The target is a Miro domain-containing protein from Protostomia.

Target sequence: MVAFGSTQRKNVRILLVGDQGVGKTSLILSLVSEEFPEDVPPKAEEITIPANVTPEQVPTNIVDYSSTEQSDDILKEEIVKAHVICIVYAIDDEDSLERITTHWLPRIRGAVGEDQPQKPVVLVGNKVDLVDYSTINTVLGIMERFSEVESCVECSAKTLHNISEMFYYAQKAVLHPTSPLYIMEEQDVIIH

Starting binder sequence: QINLDASPEQAAEIQGILENAIAELAQYGRQYREAESEEEKRKIKKKVNMVILRALDQISRIVPLIYNDILEIAQYLAREFARLAQ

The two are predicted to dock like this:
């Protein structure tokens, strides 16, 4: 649970969701191995990143939900447990982008219930290496319409483009949801 | 102030991206000064974050960015907003 007025975190739990075929599991494995995986299982095992290798000194769990391997009841449980949810779409797949607002955001809201704080969401566009255009303006529009959407990023598991940024934005959404104004909150500054 | 491994042509493109971002931040700085509630201020801060995210996306398509580069760019733009919001 996030403490008001100060931060005392035991861990950050990141749940990745998205349509089949968007490359979600490849993204997760690329983050851990720093290489594009040759054999991708239908679901990645839960990953624990130790506190001492994260920028915020907070341990992080990365959870992959697979609609082909796991039930919808498991999805509800994972949404409730998560501190931040990354909705992965493929930049070259307009249907996966459309489903952010027609499926994933409503599903997340429905699982949490109206009497609980909404989960912060990061929109992650995979496969940027396959296109010469950007969906950034479209997803920034979604971010404006849906208050729970804290951030967005376009990335590629194949070329490792913006993989570290995806992780950073997810962690930031939990730890510093209204940053970037450093002169207003000194705890938001990562300075050495 | 921001050290990126960029050709002169790439550096000019990045400068243009940063200048456009700062122009947007100036508009939000005026709105922030005139805001009468904490809710309005929070909405403006979110829009500032959107400007920063767009700039980071644009720059990343020109040169590779590592974690420290991202922090430096984000901090630079956030400080410019703070100055414009005074």
């Amino acid at each position: 649970m996030v403490a008001f007025g100060s931060t005392q975190r035991k861990n950050v739990r990141i749940l990745l969701v998205g349509d089949q075929g968007v490359g979600k599991t490849s993204l997760i494995l690329s983050l851990v191995s720093e290489e594009f995986p040759e054999d991708v299982p239908p679901k990645a095992e839960e990953i624990t990143i130790p506190a001492n290798v994260t920028p915020e000194q907070v341990p992080t769990n990365i959870v992959d939900y697979s609609s082909t391997e796991q039930s919808d009841d498991i999805l509800k449980e994972e949404i409730v447990k998560a501190h931040v949810i990354c909705i992965v779409y493929a930049i070259d797949d307009e249907d996966s982008l459309e489903r952010i607002t027609t499926h994933w955001l409503p599903r997340i809201r429905g699982a949490v219930g109206e009497d609980q704080p909404q989960k912060p969401v990061v929109l992650v566009g995979n496969k940027v290496d396959l296109v010469d255009y950007s969906t950034i303006n479209t997803v920034l529009g979604i971010m404006e319409r849906f208050s729970e959407v804290e951030s967005c990023v376009e990335c590629s598991a194949k070329t490792l483009h913006n993989i570290s940024e995806m992780f950073y934005y997810a962690q930031k959404a939990v730890l510093h949801p209204t940053s970037p104004l450093y002169i207003m909150e000194e705890q938001d500054v990562i300075i050495h | 102030q921001i050290n990126l491994d960029a050709s002169p042509e790439q550096a000019a493109e990045i400068q243009g991206i940063l200048e456009n971002a700062i122009a947007e931040l100036a508009q939000y700085g005026r709105q922030y000064r005139e805001a009468e509630s904490e809710e309005e201020k929070r909405k403006i801060k979110k829009k500032v974050n959107m400007v920063i995210l767009r700039a980071l996306d644009q720059i990343s398509r020109i040169v590779p960015l590592i974690y420290n580069d991202i922090l430096e760019i984000a901090q630079y733009l956030a400080r410019e907003f703070a100055r414009l919001a005074q």

Nobody measured binding here: the structures and the outcomes below are both computed by a structure prediction model.

## Variant 1: Q75F

Benchmarked against the parent sequence, the Q75F variant was predicted to rank lower for binding. The parent sequence therefore kept its glutamine. Q75 sits on helix 3 of the binder, where it packed against Y182 in a loop of the target. Phenylalanine could in principle have stacked on that tyrosine, but the model gave no dependable placement for F75. The edit swapped a polar side chain for a purely apolar one, and that loss of polarity may have counted against it.

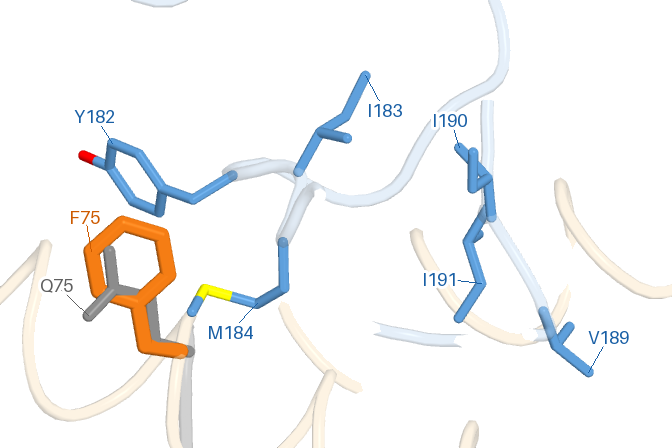
Close-up of Q75F, with the old side chain in gray, the new one in orange and target residues Y182, I183, M184, V189, I190 and I191 in blue. In every panel, a dashed line is a polar contact in that particular model; the discussion ignores those that don't recur across predictions.

## Variant 2: Q75I

On this prediction, Q75I would make binding weaker, so it was not carried forward. The position was the same one on binder helix 3, facing target Y182, but the newcomer was a branched aliphatic side chain instead of an aromatic ring. Again the model could not place it with confidence, so any replacement contact with Y182 remains unknown. Isoleucine and phenylalanine differ in shape but share a lack of polarity, which fits the idea that this spot prefers a polar group.

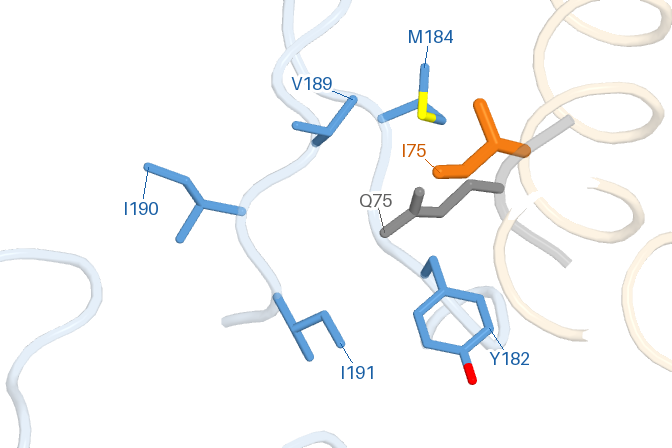
Close-up of Q75I, with target residues Y182, M184, V189, I190 and I191.

## Variant 3: M50L

For this binder, M50L was predicted to hinder binding, and methionine stayed in the parent sequence. M50 lies on helix 2 of the binder and packed against L140, M143 and E144, all on one helix of the target. Leucine is also apolar, so greasiness alone does not explain the drop. Methionine is longer and more flexible, and that reach may have suited this surface better. The position of L50 was itself uncertain, so the contacts cannot settle the point.

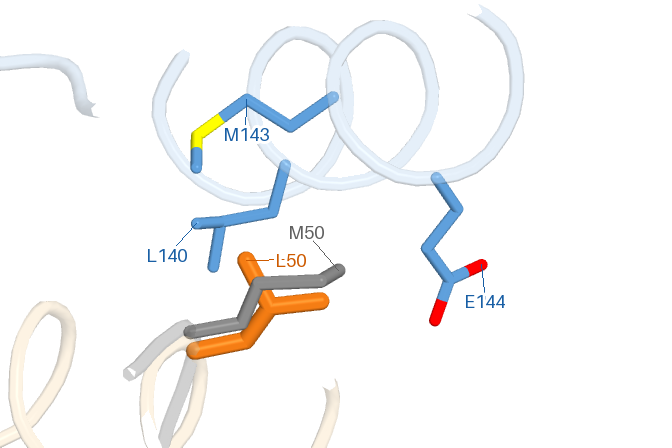
Close-up of M50L, with target residues L140, M143 and E144.

## Variant 4: A74V

A74V likely left complex formation unaffected, as far as the model could tell, and the edit was not adopted. A74, on binder helix 3, made only slight contact with target Y182. The larger valine was modelled packing against L181, the neighboring loop residue. Two apolar side chains meeting is reasonable chemistry, but this one added contact brought no predicted gain. The contacts do not say why.

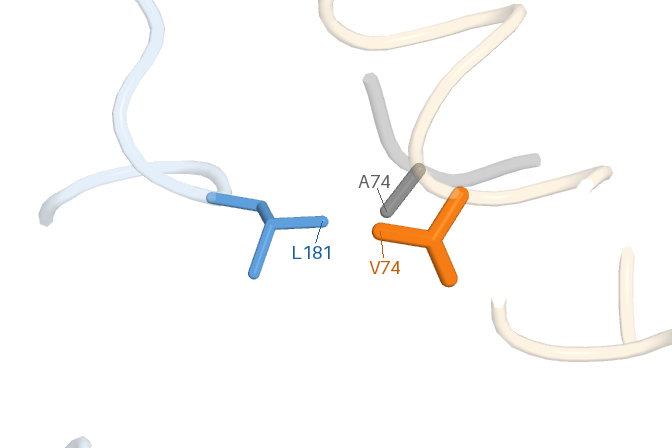
Close-up of A74V, with target residue L181.

## Variant 5: R54K

If we introduced R54K, what we would expect to see is steady binding; the parent sequence retained its arginine. R54 is on binder helix 2, where it hydrogen-bonded to N137 and packed against L140 on the target. Lysine kept the packing on L140 but lost the hydrogen bond, and the modelled pose shifted as well. Both side chains are long and positively charged, and that shared character may be why the exchange was tolerated.

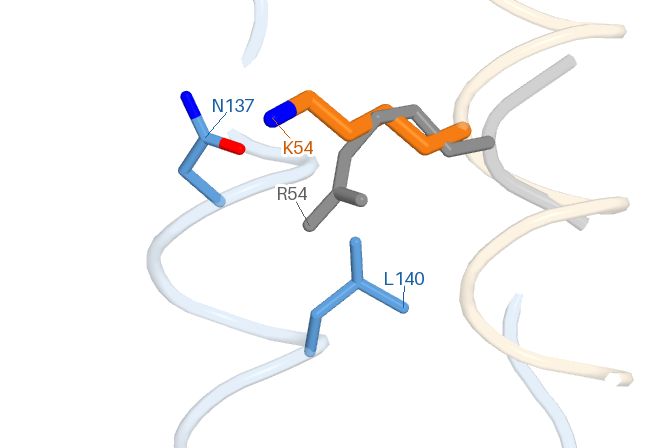
Close-up of R54K, with target residues N137 and L140.

## Variant 6: D57I

Benchmarked against the parent sequence, the D57I variant was predicted to rank about equally for binding, and it was not taken up. D57, also on binder helix 2, packed against target I136 while its negative charge sat close to that of E154, on a strand of the target. Isoleucine preserved the contact with I136 and removed the like-charge pairing. One might have expected some benefit from that, yet none was predicted. Any relief of repulsion was perhaps small, or offset by a cost the contacts do not show.

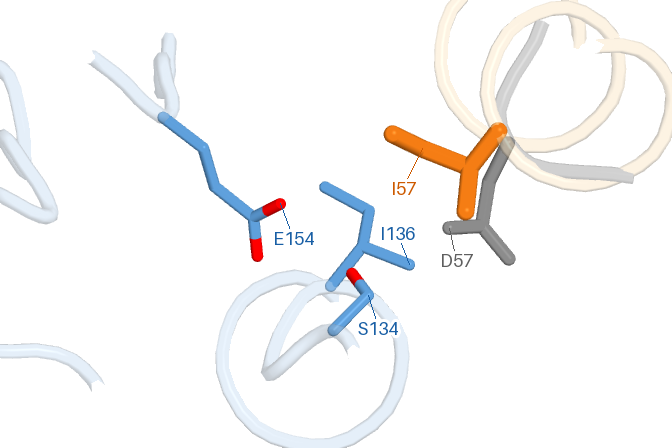
Close-up of D57I, with the old binder laid onto the new pose and target residues S134, I136 and E154.

## Variant 7: Y67W

On this prediction, Y67W would make binding weaker, and the tyrosine was kept. Y67 sits on binder helix 3 and packed against P55 and Y168 of the target. Tryptophan is aromatic too, but bulkier, and the model found no reliable position for it. The added size may have been hard to accommodate, since aromatic character was preserved.

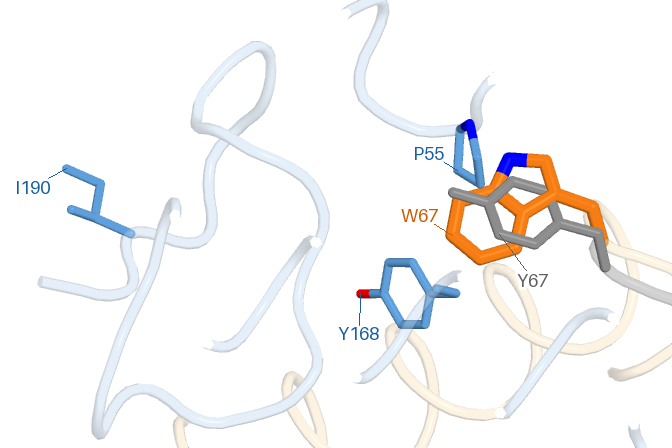
Close-up of Y67W, with target residues P55, Y168 and I190.

## Variant 8: R54D

For this binder, R54D was predicted to hinder binding, so R54 remained in the parent sequence. This edit went further than the earlier lysine exchange at the same helix 2 position, replacing a long, positive side chain with a short, negative one. The parent's R54 hydrogen-bonded to target N137 and packed against L140; for D54 no contact could be assigned with confidence. Taken with the neutral result for lysine, this suggests that length, positive charge or both matter here.

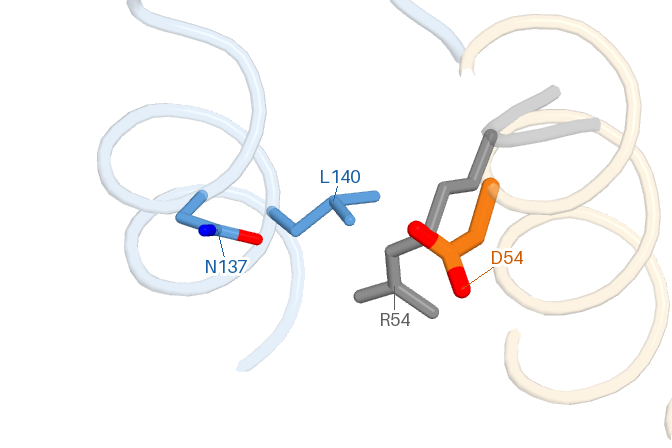
Close-up of R54D, with target residues N137 and L140.

## Variant 9: D57K

D57K likely disfavored complex formation, and by a wide margin in the prediction. The parent sequence was left unchanged. On simple charge grounds this is surprising: D57 of the binder sat near E154 of the target, and lysine would turn a like-charge pairing into an opposite one. The model gave no trustworthy placement for K57, so there is no sign that such a salt bridge formed. The contacts do not explain the size of the loss. They do warn against designing from one nearby charge alone.

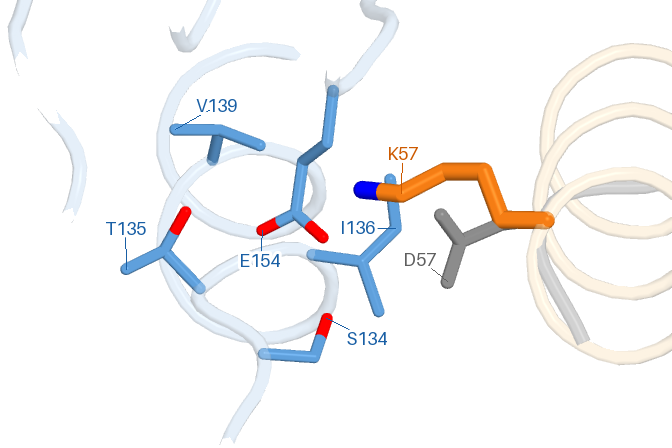
Close-up of D57K, with the variant laid onto the earlier design's pose and target residues S134, T135, I136, V139 and E154.

## Variant 10: S60V + Q75Y

If we introduced S60V + Q75Y, what we would expect to see is looser binding, and neither edit was kept. S60, on binder helix 2, only grazed H161 and N162 in a target loop, while Q75, on helix 3, packed against Y182. Neither V60 nor Y75 could be placed confidently. Valine removes a small polar group next to polar target residues, which may be unfavorable, but the two edits were made together and the loss cannot be assigned to either.

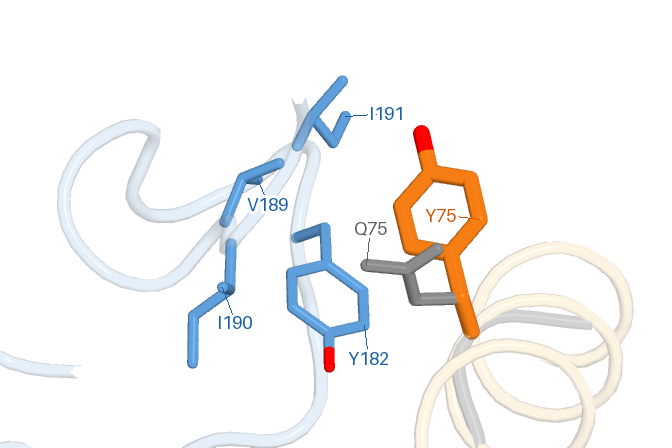
Close-up of Q75Y, with the variant laid onto the earlier design's pose and target residues Y182, V189, I190 and I191.

## Variant 11: I70N

Benchmarked against the parent sequence, the I70N variant was predicted to rank far higher for binding, and it became the new parent sequence. I70, on binder helix 3, had packed against E165, a charged residue on a target helix. Asparagine kept that contact and added hydrogen bonds to both E165 and N162. Nearby, Y67 gained packing on S164 and E165, as well as a hydrogen bond from its own backbone to E165. A likely reason is polarity: asparagine can satisfy polar partners that isoleucine cannot.

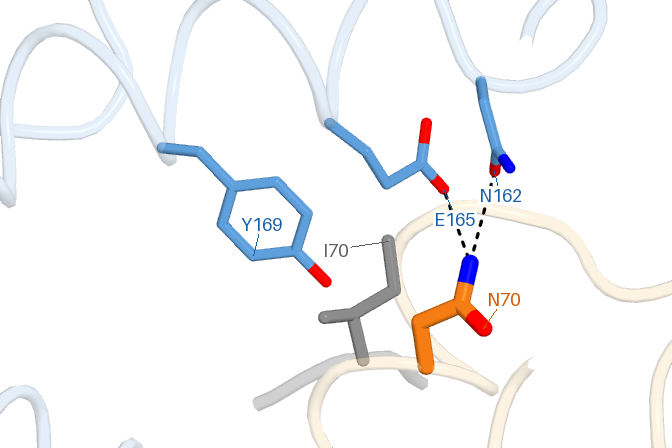
Close-up of I70N, with target residues N162, E165 and Y169.

## Variant 12: A78Q

On this prediction, A78Q would make binding stronger, and the edit was added to N70 in the parent sequence. A78 lies on binder helix 3 and had only brushed P180 of the target. Glutamine packed against P180 and M184, and its side chain hydrogen-bonded to the backbone of L181 and Y182 in the same loop. Q75 also gained a hydrogen bond to the backbone of I183, and R79 packed on M184. Y67 gave up its packing on S164 and its backbone hydrogen bond to E165. The simplest inference is that a longer, polar side chain could reach and engage a loop that alanine could not.

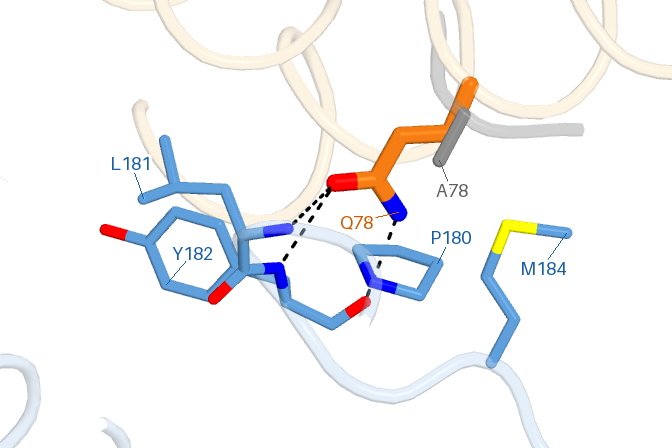
Close-up of A78Q, with target residues P180, L181, Y182 and M184.

## Variant 13: L71F

For this binder, L71F was predicted to hinder binding, and leucine was retained. L71, on binder helix 3, packed against target Y182. F71 made no lasting contact with the target, despite the chance of pairing two aromatic rings. Around it, N70 lost its hydrogen bond to N162, Q75 lost its bond to the I183 backbone, and Q78 no longer packed on M184, although Y67 regained its backbone hydrogen bond to E165. The ring's extra bulk may have disturbed this neighborhood.

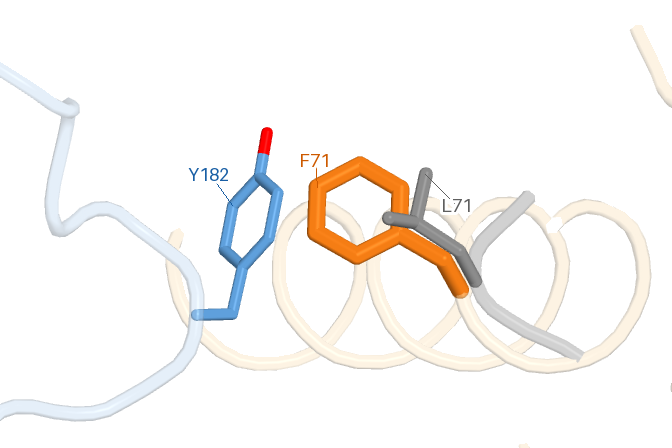
Close-up of L71F, with target residue Y182.

## Variant 14: L53Y

L53Y likely disfavored complex formation, with a large predicted loss, so it was set aside. L53, on binder helix 2, packed against L140, M143, Y169 and L181 of the target. Tyrosine kept all four contacts and added S151 and C152, on a target strand. More contact did not mean a better prediction. N49 lost its hydrogen bond to the S179 backbone, and M50 lost its packing on M143 and E144. The larger side chain may have gained its own contacts at its neighbors' expense.

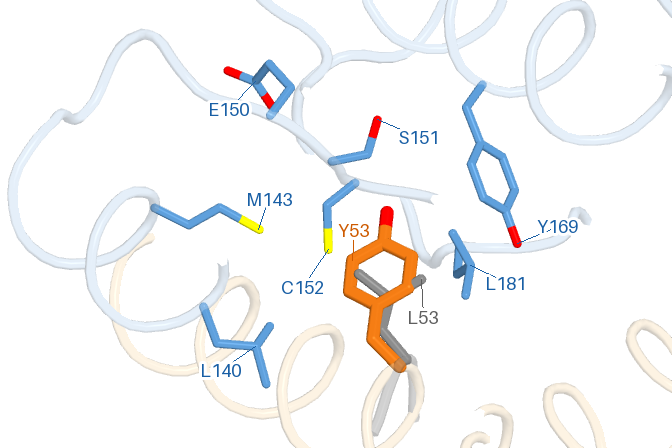
Close-up of L53Y, with target residues L140, M143, E150, S151, C152, Y169 and L181.

## Variant 15: K46Y + Y67M

If we introduced K46Y + Y67M, what we would expect to see is much looser binding; the parent sequence kept both original residues. K46, on binder helix 2, hydrogen-bonded through its side chain to the backbone of M143, F146, S147 and V149, and packed on M143. Y67, on helix 3, packed on E165 and Y182. Neither replacement had a dependable position. Tyrosine lacks lysine's positive charge, and methionine lacks an aromatic ring, so either change could plausibly have hurt. The pair does not reveal which did.

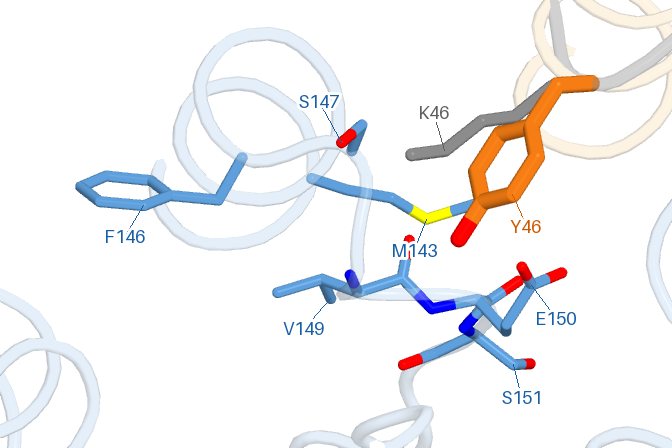
Close-up of K46Y, with the variant laid onto the earlier design's pose and target residues M143, F146, S147, V149, E150 and S151.

## Variant 16: L71E

Benchmarked against the parent sequence, the L71E variant was predicted to rank about equally for binding, and it was not adopted. Glutamate still packed on target Y182 from binder helix 3. Y67 regained S164 and its backbone hydrogen bond to E165, while K46, Q75 and Q78 each lost one hydrogen bond to the target's backbone, at F146, I183 and Y182 respectively. Glutamate is closer to leucine in size than phenylalanine is, which may be why this position tolerated the charge better than the ring.

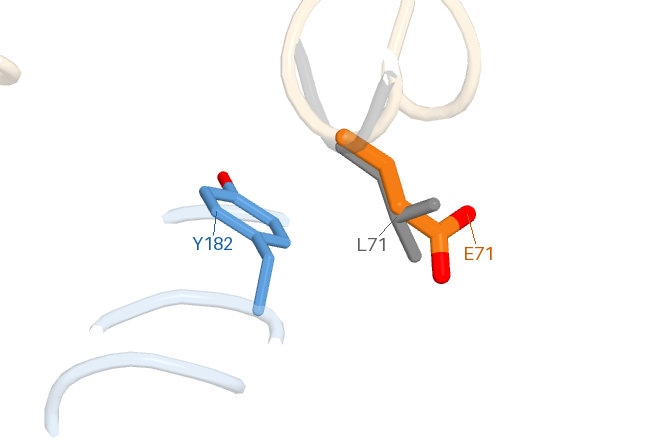
Close-up of L71E, with target residue Y182.

## Variant 17: N3H

On this prediction, N3H would make binding no different, and the asparagine stayed. N3 lies in a loop of the binder and made no lasting contact with the target; nor did H3. With no interface role before or after, the neutral result is unsurprising.

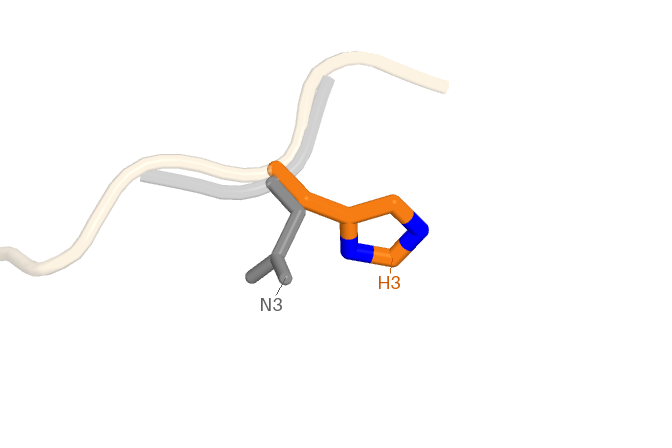
Close-up of N3H, with no target residue close enough to be drawn.

## Variant 18: D57T + Y67F

For this binder, D57T + Y67F was predicted to help binding, and both edits entered the parent sequence. On helix 2, T57 kept D57's packing on target I136, lost its hydrogen bond to S134 and removed the negative charge near E154. On helix 3, F67 retained E165 and Y182, added packing on S164 and Y168, and formed a backbone hydrogen bond to E165. Elsewhere, L53 gained S151 and R61 gained a hydrogen bond to the V131 backbone, while M50 lost E144 and R61 lost its packing on S134. Less charge repulsion and a more apolar ring may each have contributed, but the pair was never separated.

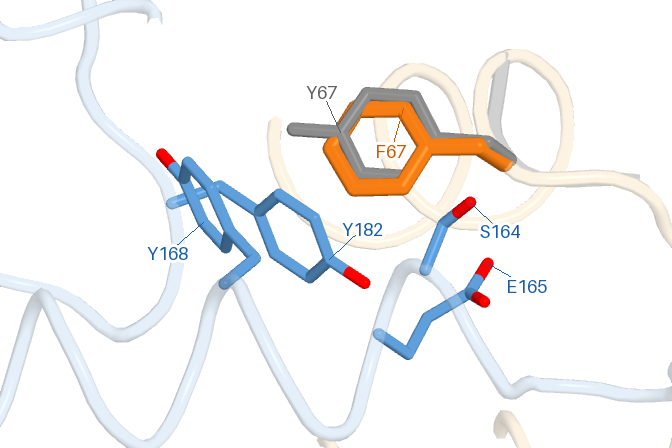
Close-up of Y67F, with target residues S164, E165, Y168 and Y182.

## The best design and what this target wants

The best design carried D57T, Y67F, I70N and A78Q, and was predicted to bind far better than the starting binder.

Final binder sequence: QINLDASPEQAAEIQGILENAIAELAQYGRQYREAESEEEKRKIKKKVNMVILRALTQISRIVPLIFNDNLEIAQYLQREFARLAQ

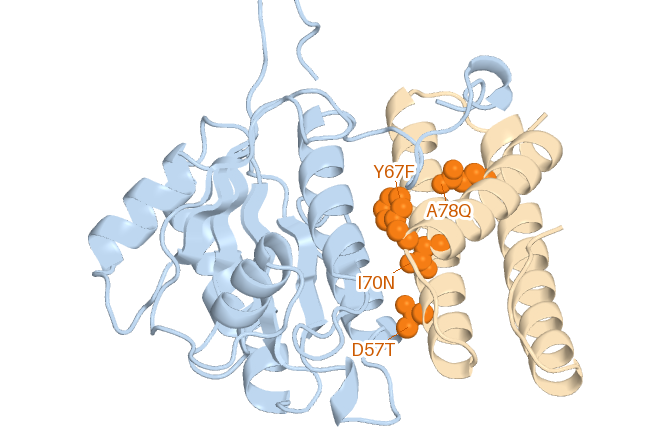
The whole final complex, with the target in pale blue, the binder in pale orange and the side chains that differ from the start shown as orange spheres.

The predictions favor a binder that presents two helices, each with its own chemistry. On helix 2, M50 and L53 cover the apolar patch around L140 and M143 of the target. Flexible methionine and compact leucine were preferred there over the single alternative tried at each. K46 reaches the target's backbone from M143 to V149 and is best left as a long, positive side chain, though its only replacement was tested alongside another edit. R54 wants similar character: lysine was tolerated and aspartate was not. At position 57, next to I136 and E154, isoleucine was neutral and lysine strongly disfavored; threonine appeared in a better design, but only together with F67.

On helix 3, the predictions favor polar side chains where the target offers polar partners. N70, facing N162 and E165, gave the clearest gain, and Q78 added another by engaging the loop from P180 to M184. Glutamine is also the safest choice at position 75, where phenylalanine and isoleucine ranked lower and tyrosine did so in a pair. Position 67 suits an aromatic ring of moderate size: tryptophan was disfavored, while phenylalanine came with a gain shared with T57. Position 71 accepted leucine or glutamate, but not phenylalanine.

What to avoid, then, is extra bulk at positions 53, 67 and 71, apolar replacements at 75, and a negative charge at 54. Added contacts are not enough on their own, as V74 and Y53 showed. The predictions favor side chains that make contacts of their own without costing their neighbors theirs.